# Antibody Fv designs against a Paenibacillus LSM domain-containing protein

Target, the LSM domain-containing protein: MNFRDMIRGFLGSEVEVLTGNDYLDGTLISIDETTLVLQIPPIIYGPPGDVAVIPLSSVELVRVLAA

Starting Fv, with heavy (HC) and light (LC) chains each numbered sequentially: VH: QVQLVQSGAEVKKPGASVKVSCKASGYTLDSPLIHWVRQAPGQGLEWMGWIHPVFGRANYAQKVQGRVTMTADTSTSTAYMDLRSLRSDDTAVYYCARRPRRGTVDVWGQGTTVTVSS VL: DIVMTQTPLSLSVTPGQPASISCKSSQSLVQSYSGNSLYWYLQKPGQPPQLLIYEVSNRFSGVPDRFSGSGSGTDFTLKISRVEAEDVGIYYCMQDIRNRLTFGQGTKVEIK

Predicted starting complex, target first:
């Protein structure tokens, strides 16, 4: 079982994603062969944020947050 | 209420090291990032880096890369910044600050004065 | 790193008068997923910085409505409609793109 397949089991979960130089958090809304897509939560004000598209090759760690 | 409480002032000689602690109070250390920012006397704010307390991974500002190590101990809700090979221009107030998952840098520690003199 | 440039570096203001602080970034602060990543902090004498404005124009909890932020891209402004004695201190703009923070030089605001 590879990294991509393991993470796909958590679609819809809140996750934290660490890349080599950055950190992002949000809801895991899709994953394909090359990318992982997060829905970014709003900071406090306004509608939900846009999506972040992260190359799987840049992902070092993913933490799935418990419900 | 949420607080970050830092260790006390330090006086050091050039070439020594300093380790500043930052203890989270009123919440568990579950903020994704703790940033470290310093301020030399009469100067502005200078970012030093961040640590993700759960991953144990850090990202450092270029200016201090190679001399700084940031760590965290989630069992004690404490983050640490270790600065080595101190020089006189490292004299500053050192702040820790949290970045929560749904926000920006919002809570700052009270600051730790580090004085480096011969 | 993204360079943040504030002007002026110092303001002396008669109580009750407006103040305006400019912040310019060396690169656009627009991100596809978060809008403009621009923040304002006030550091009162002897205190750590405190958050005033997040994402350009949103007042943080407890911040009086005499503070307002505006701008986009590379040019941003903080305005204080009527400066009060409690507003004295150093104001910093900050950007947090890719969680690498950079701050403007600071603008010292004092009462005449």
């Amino acid at each position: 079982m590879n990294f991509r397949d393991m993470i796909r089991g958590f679609l819809g979960s809140e996750v934290e994603v660490l890349t080599g130089n950055d950190y992002l958090d949000g809801t895991l809304i899709s994953i394909d062969e090359t990318t992982l897509v997060l829905q970014i939560p709003p900071i406090i004000y306004g509608p939900p944020g846009d999506v972040a598209v992260i190359p799987l090759s840049s992902v070092e760690l993913v933490r799935v947050l418990a419900a | 209420q949420v607080q970050l409480v830092q260790s006390g002032a330090e006086v050091k000689k050039p070439g020594a090291s300093v380790k500043v602690s930052c203890k989270a109070s009123g919440y568990t250390l579950d903020s994704p990032l703790i940033h470290w920012v310093r301020q030399a006397p009469g100067q502005g704010l200078e970012w030093m880096g961040w640590i993700h307390p759960v991953f144990g991974r850090a990202n450092y500002a270029q200016k201090v890369q190679g001399r700084v190590t940031m760590t965290a101990d989630t069992s004690t809700s404490t983050a640490y910044m270790d600065l080595r090979s101190l020089r006189s221009d490292d004299t500053a107030v050192y702040y820790c600050a949290r970045r929560p998952r749904r926000g920006t840098v919002d809570v700052w520690g009270q600051g730790t004065t580090v004085t480096v003199s011969s | 790193d993204i360079v943040m440039t504030q002007t002026p570096l110092s303001l002396s203001v008669t109580p009750g008068q407006p103040a305006s602080i400019s912040c310019k970034s060396s690169q656009s602060l627009v991100q596809s997923y978060s809008g403009n990543s621009l923040y304002w902090y006030l550091q009162k004498p002897g205190q750590p910085p405190q958050l005033l404005i997040y994402e350009v124009s949103n007042r943080f909890s407890g911040v009086p409505d005499r503070f307002s932020g505006s701008g986009s891209g590379t040019d941003f402004t903080l305005k204080i409609s009527r400066v009060e004695a409690e507003d004295v201190g150093i104001y910093y703009c900050m950007q947090d793109i890719r969680n690498r923070l950079t701050f403007g030089q600071g603008t010292k605001v004092e009462i005449k």

All structures and binding outcomes here are computed predictions, untested by experiment.

## HC P32→L and HC R101→T

HC P32 in CDR-H1 rests against target Y23. HC R101 in CDR-H3 forms a salt bridge with target E14 and lies against E16, D25 and L65. With these edits, predicted affinity falls below that of the starting Fv. No reliable pose emerges, so the cause is unclear.

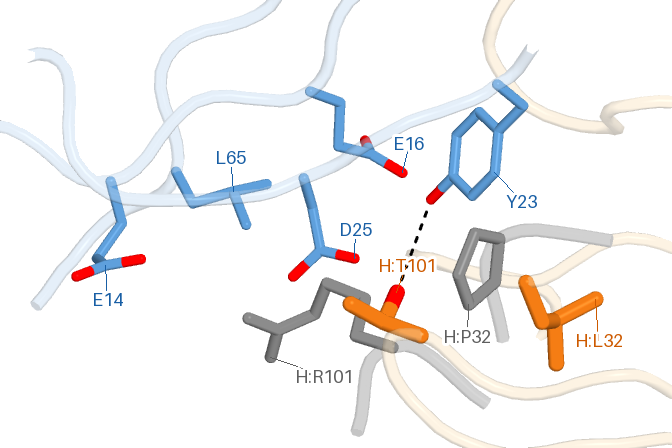
HC R101→T and HC P32→L near target E14, E16 and Y23, with old side chains gray, new ones orange and target residues blue. These views use one predicted model apiece and draw its polar contacts as dashes; a bond that most other predictions lack is treated as absent in the text.

## HC P32→G

This design removes only the proline ring that meets target Y23. As a variant of the running best, it is a stronger predicted binder, and the edit is kept. The glycine backbone hydrogen-bonds to target E16, and further backbone hydrogen bonds link HC D30 to target R63 and HC R102 to target D25. Glycine's flexibility and free amide, both absent in proline, probably let the loop settle against the target strand.

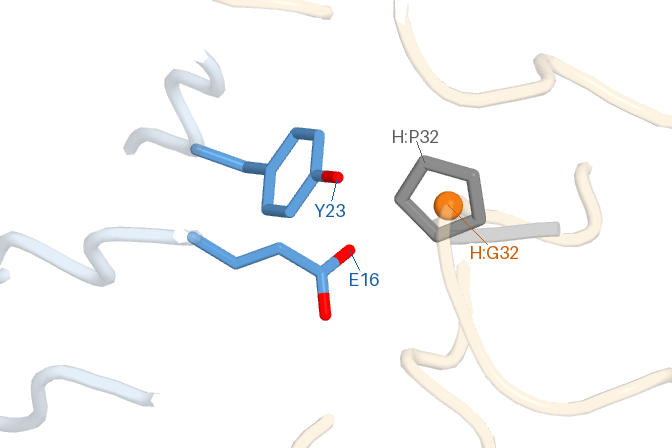
HC P32→G with target E16 and Y23.

## HC W50→M, HC R99→F and LC Y33→N

HC W50 covers target L18, D22 and Y23, HC R99 touches target Y23 and pairs with D25, and LC Y33 contacts target L24, I40 and A52. On this prediction, the edits would make binding much weaker. The complex cannot be placed reliably, though losing two aromatic rings from largely nonpolar patches is a plausible cause.

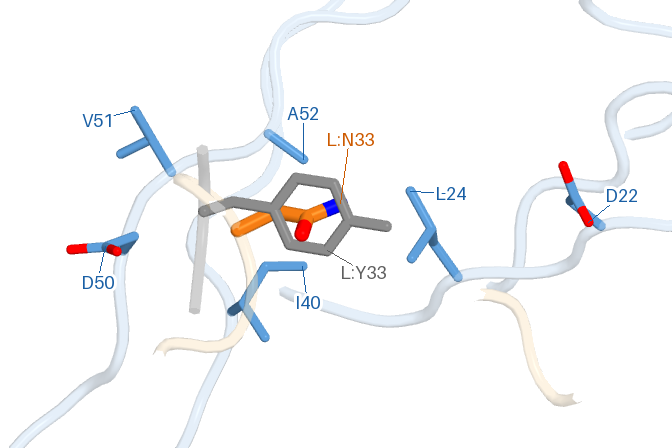
LC Y33→N with target L24, I40 and A52.

## HC R99→S, LC S32→V and LC R98→A

HC R99 contacts target Y23 and D25, LC S32 grazes target D50, and LC R98 in CDR-L3 leans on target D22. Placed in the running best, the edits shift predicted binding very unfavorably. HC S99 loses contact, LC V32 still grazes target D50, and LC A98 only brushes target N21 and D22. Shortening both arginines may remove too much packing.

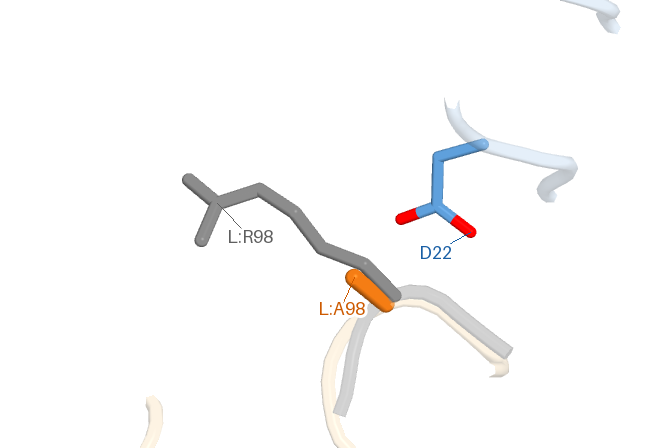
LC R98→A with target D22.

## LC S34→T and LC F60→I

LC S34 in CDR-L1 skims target D50, while LC F60 in CDR-L2 makes no lasting contact. The edited binder is predicted to engage the target about as tightly as the running best and is set aside. Neither new residue holds a contact, suggesting both positions are peripheral.

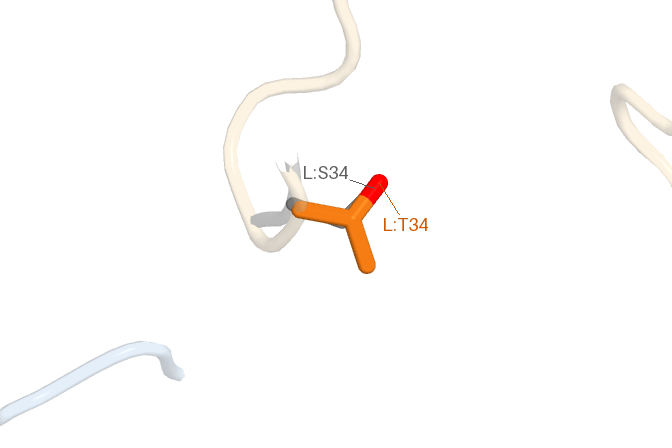
LC S34→T, with no target residue close enough to draw.

## HC R57→Y, LC S32→D and LC Y54→F

HC R57 in CDR-H2 lies on target L18 and forms a salt bridge with E60. LC S32 borders target D50, and framework LC Y54 contacts target I43 and I44. The edits yield a binder expected to grip less firmly. HC Y57 keeps target L18 but trades the bridge for a hydrogen bond to the G20 backbone. LC F54 shifts to target Y45, and LC D32 loses contact. The missing charge pair, or repulsion from target D50, may contribute.

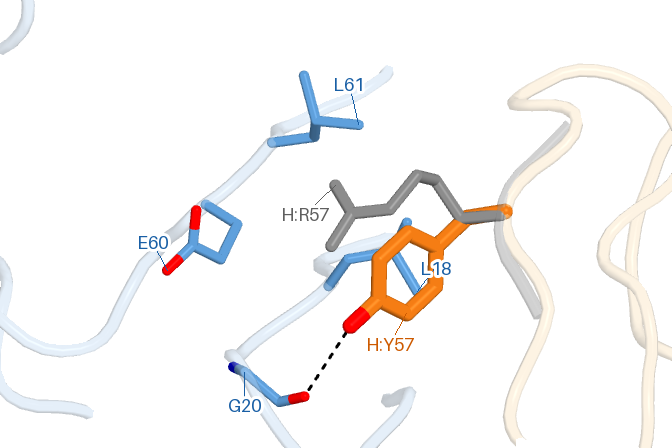
HC R57→Y with target L18, G20 and E60.

## HC G32→D and LC S34→G

HC G32 bonds to target E16 through its backbone, and LC S34 just reaches target D50. These edits lower predicted affinity. Neither replacement keeps a contact, and HC W50 leaves target L18 and D22, although HC S31 gains hydrogen bonds to target E16 and R63. Aspartate probably sits poorly beside the acidic target E16.

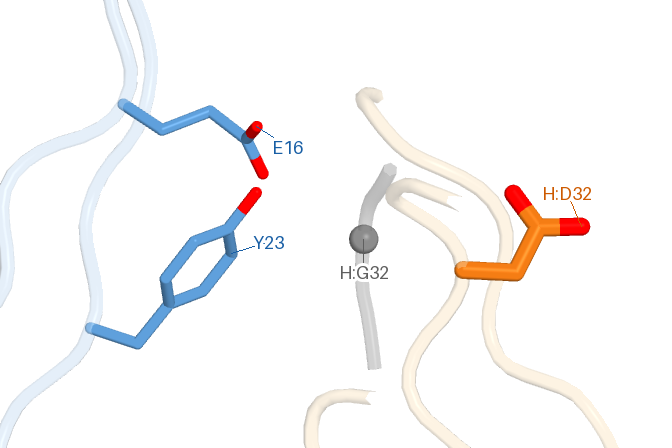
HC G32→D with target E16 and Y23.

## HC L29→F, HC G32→P and LC G35→T

Of the three original residues, only HC G32 has a steady partner, target E16. This variant is a weaker predicted binder than the running best. Proline returns to target Y23 and gives up the backbone bond, a likely cost, though the other edits may share the blame.

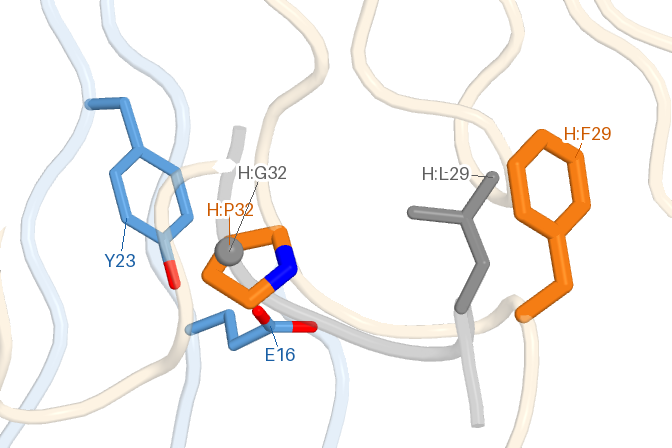
HC G32→P and HC L29→F with target E16 and Y23.

## HC G32→P and HC H52→Y

Both residues hydrogen-bond to target E16, and HC H52 in CDR-H2 also nestles against target E16 and Y23. On this prediction, the pair would weaken binding. HC Y52 retains the hydrogen bond and the target Y23 contact, but HC P32 again trades its bond for packing. The proline may be explanation enough.

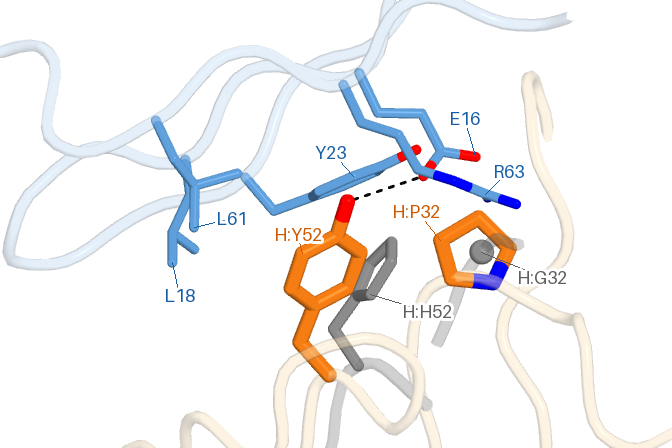
HC H52→Y and HC G32→P with target E16, L18 and Y23.

## HC R99→I

HC R99 in CDR-H3 lies against target Y23 and forms a salt bridge with D25. Placed in the running best, isoleucine leaves predicted binding about where it was and is not kept. It makes no steady contact, so this salt bridge appears dispensable.

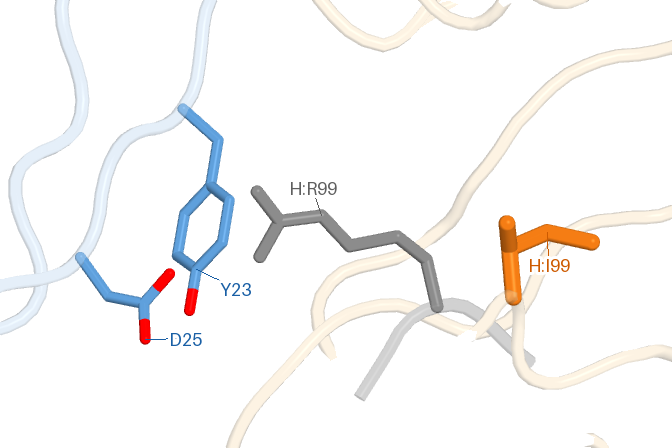
HC R99→I with target Y23 and D25.

## LC Y33→W

LC Y33 in CDR-L1 covers target L24, I40 and A52. The binder bearing tryptophan is modelled to engage about as tightly as the running best, so tyrosine stays. The larger ring keeps those contacts and adds target D50, suggesting either aromatic suits this hydrophobic patch.

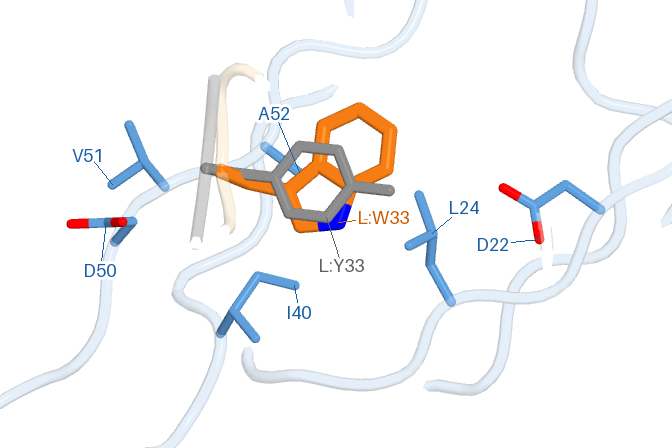
LC Y33→W with target L24, I40, D50 and A52.

## HC V54→L, HC R101→Y and LC R98→K

HC V54 touches target R63, HC R101 pairs with target E14, and LC R98 meets target D22. The edits yield a binder predicted to grip about as firmly and are not adopted. Each replacement keeps its partners, with HC Y101 hydrogen-bonding to target E14 while still covering E16, D25 and L65. Reach may matter more than charge there.

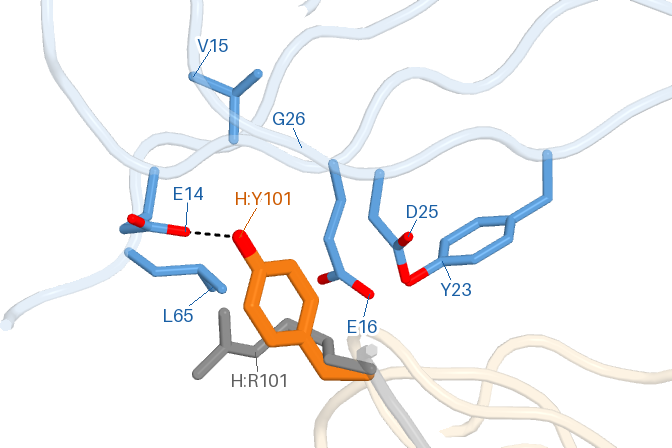
HC R101→Y with target E14, E16, D25 and L65.

## HC G32→H

This edit replaces only the glycine bonded to target E16. Predicted affinity falls sharply. Histidine finds no steady contact, and the backbone bond between HC D30 and target R63 also disappears. The loop's favorable shape probably leaves little room for a side chain.

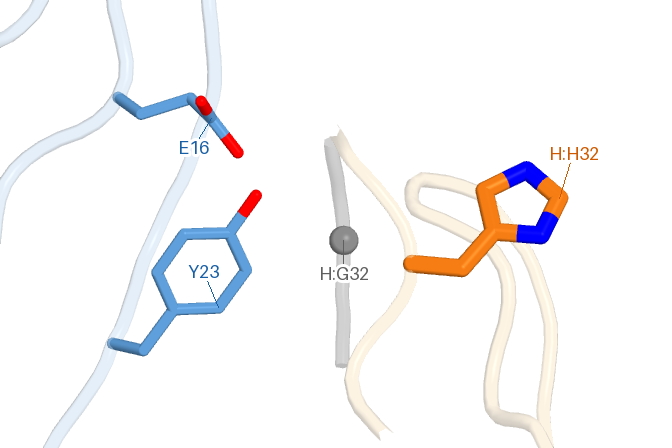
HC G32→H with target E16 and Y23.

## LC G35→R and LC R98→N

LC G35 in CDR-L1 has no regular partner, while LC R98 rests on target D22. This variant is a stronger predicted binder and becomes the running best. LC R35 only brushes target I43, and LC N98 stays on target D22, so the contacts do not explain the gain.

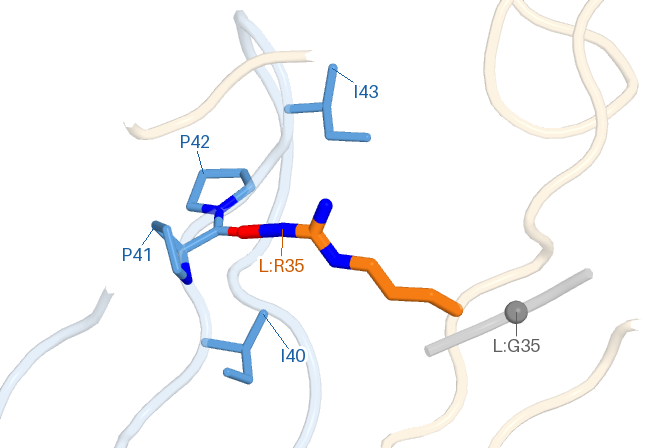
LC G35→R with target I40, P41, P42 and I43.

## LC S34→T and LC N99→I

LC S34 skims target D50, and LC N99 in CDR-L3 hydrogen-bonds to target D22 and the Y23 backbone. Placed in the running best, the pair shifts predicted binding strongly for the worse. LC T34 grazes target I43, while LC I99 touches target Y23 but makes neither bond. Since the threonine was tolerated earlier, the lost bonds are the likelier cause.

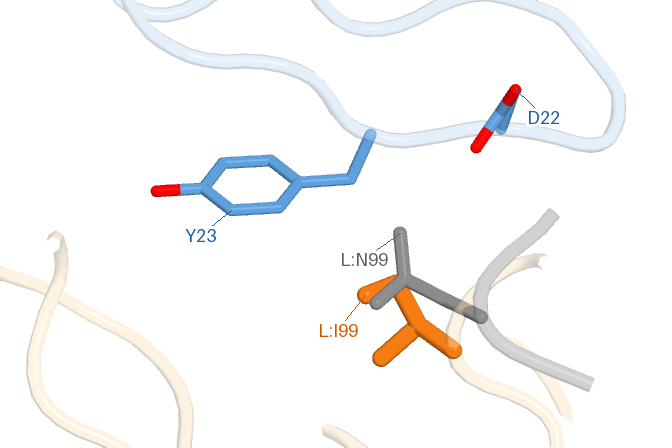
LC N99→I with target D22 and Y23.

## LC Y54→L, LC D96→S and LC N98→H

LC Y54 contacts target I43 and I44, LC D96 has no steady partner, and LC N98 touches target D22. The edited binder is predicted to engage more tightly than the running best, and all three edits carry forward. LC L54 and LC S96 hold no contacts, while LC H98 adds a hydrogen bond to target D22. That bond may help, as may removing a negative charge against an acidic target, but no edit is isolated.

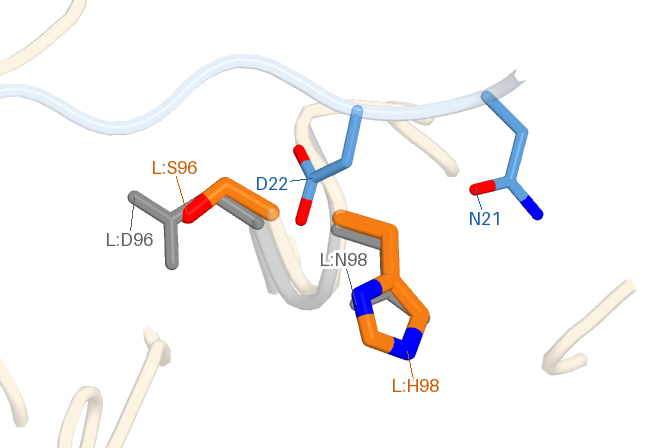
LC N98→H and LC D96→S with target N21 and D22.

## HC H52→K

HC H52 hydrogen-bonds to target E16 and sets its ring against E16 and Y23. On this prediction, lysine would make binding far weaker. It forms a salt bridge with target E16, yet the backbone bonds involving HC D30 and HC G32 vanish. Lysine seems to disrupt a network worth more than the new charge pair.

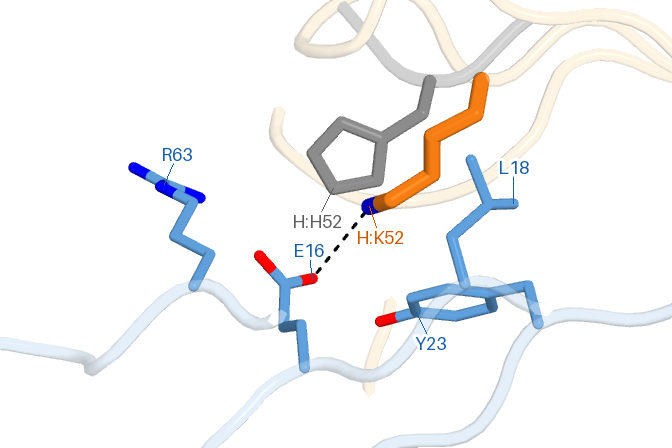
HC H52→K with target E16, Y23 and R63.

## HC G32→P and LC H98→Q

HC G32 hydrogen-bonds to target E16, and LC H98 to target D22. The edits yield a binder expected to grip less firmly than the running best. HC P32 rests on target Y23 and LC Q98 on target D22, but both bonds are gone, which plausibly explains the decline.

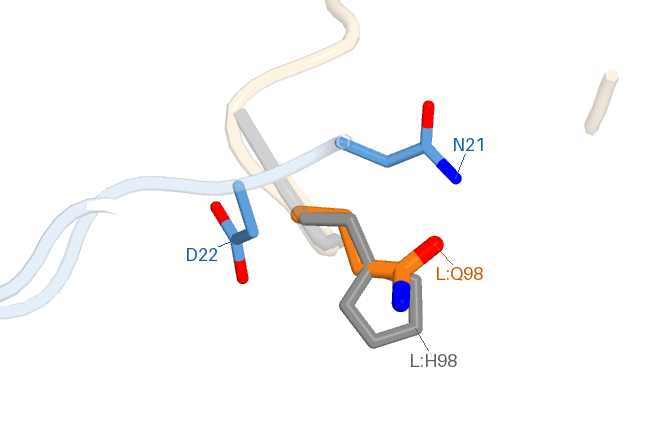
LC H98→Q with target N21 and D22.

## HC P32→G with LC G35→R, Y54→L, D96→S and R98→H

These edits give the best design overall, predicted to bind far better than the start: VH: QVQLVQSGAEVKKPGASVKVSCKASGYTLDSGLIHWVRQAPGQGLEWMGWIHPVFGRANYAQKVQGRVTMTADTSTSTAYMDLRSLRSDDTAVYYCARRPRRGTVDVWGQGTTVTVSS VL: DIVMTQTPLSLSVTPGQPASISCKSSQSLVQSYSRNSLYWYLQKPGQPPQLLILEVSNRFSGVPDRFSGSGSGTDFTLKISRVEAEDVGIYYCMQSIHNRLTFGQGTKVEIK

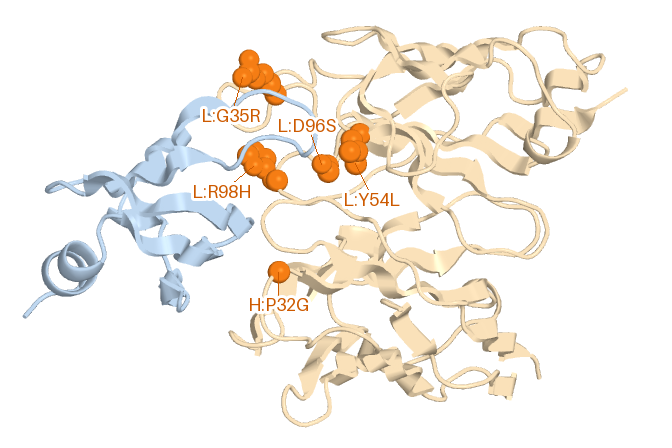
The final complex, target pale blue and binder pale orange, with side chains that differ from the start as orange spheres.

## What the predictions favor

The predictions favor hydrogen bonding at two sites. At target E16, they prefer glycine at HC 32 supported by histidine at HC 52. At target D22 and Y23, they prefer polar side chains, with histidine at LC 98 and asparagine at LC 99.

Aromatic rings cover the nonpolar surface: HC W50 and HC F55 around target L18, and tyrosine or tryptophan at LC 33 over target L24 and A52. HC R57 pairs with target E60 and may be worth retaining, whereas HC 99 and HC 101 appear not to need a charge.

The models argue against proline, bulky or acidic residues at HC 32, lysine at HC 52, and probably a hydrophobic residue at LC 99. They also disfavor gaining a salt bridge at the expense of the backbone hydrogen bonds.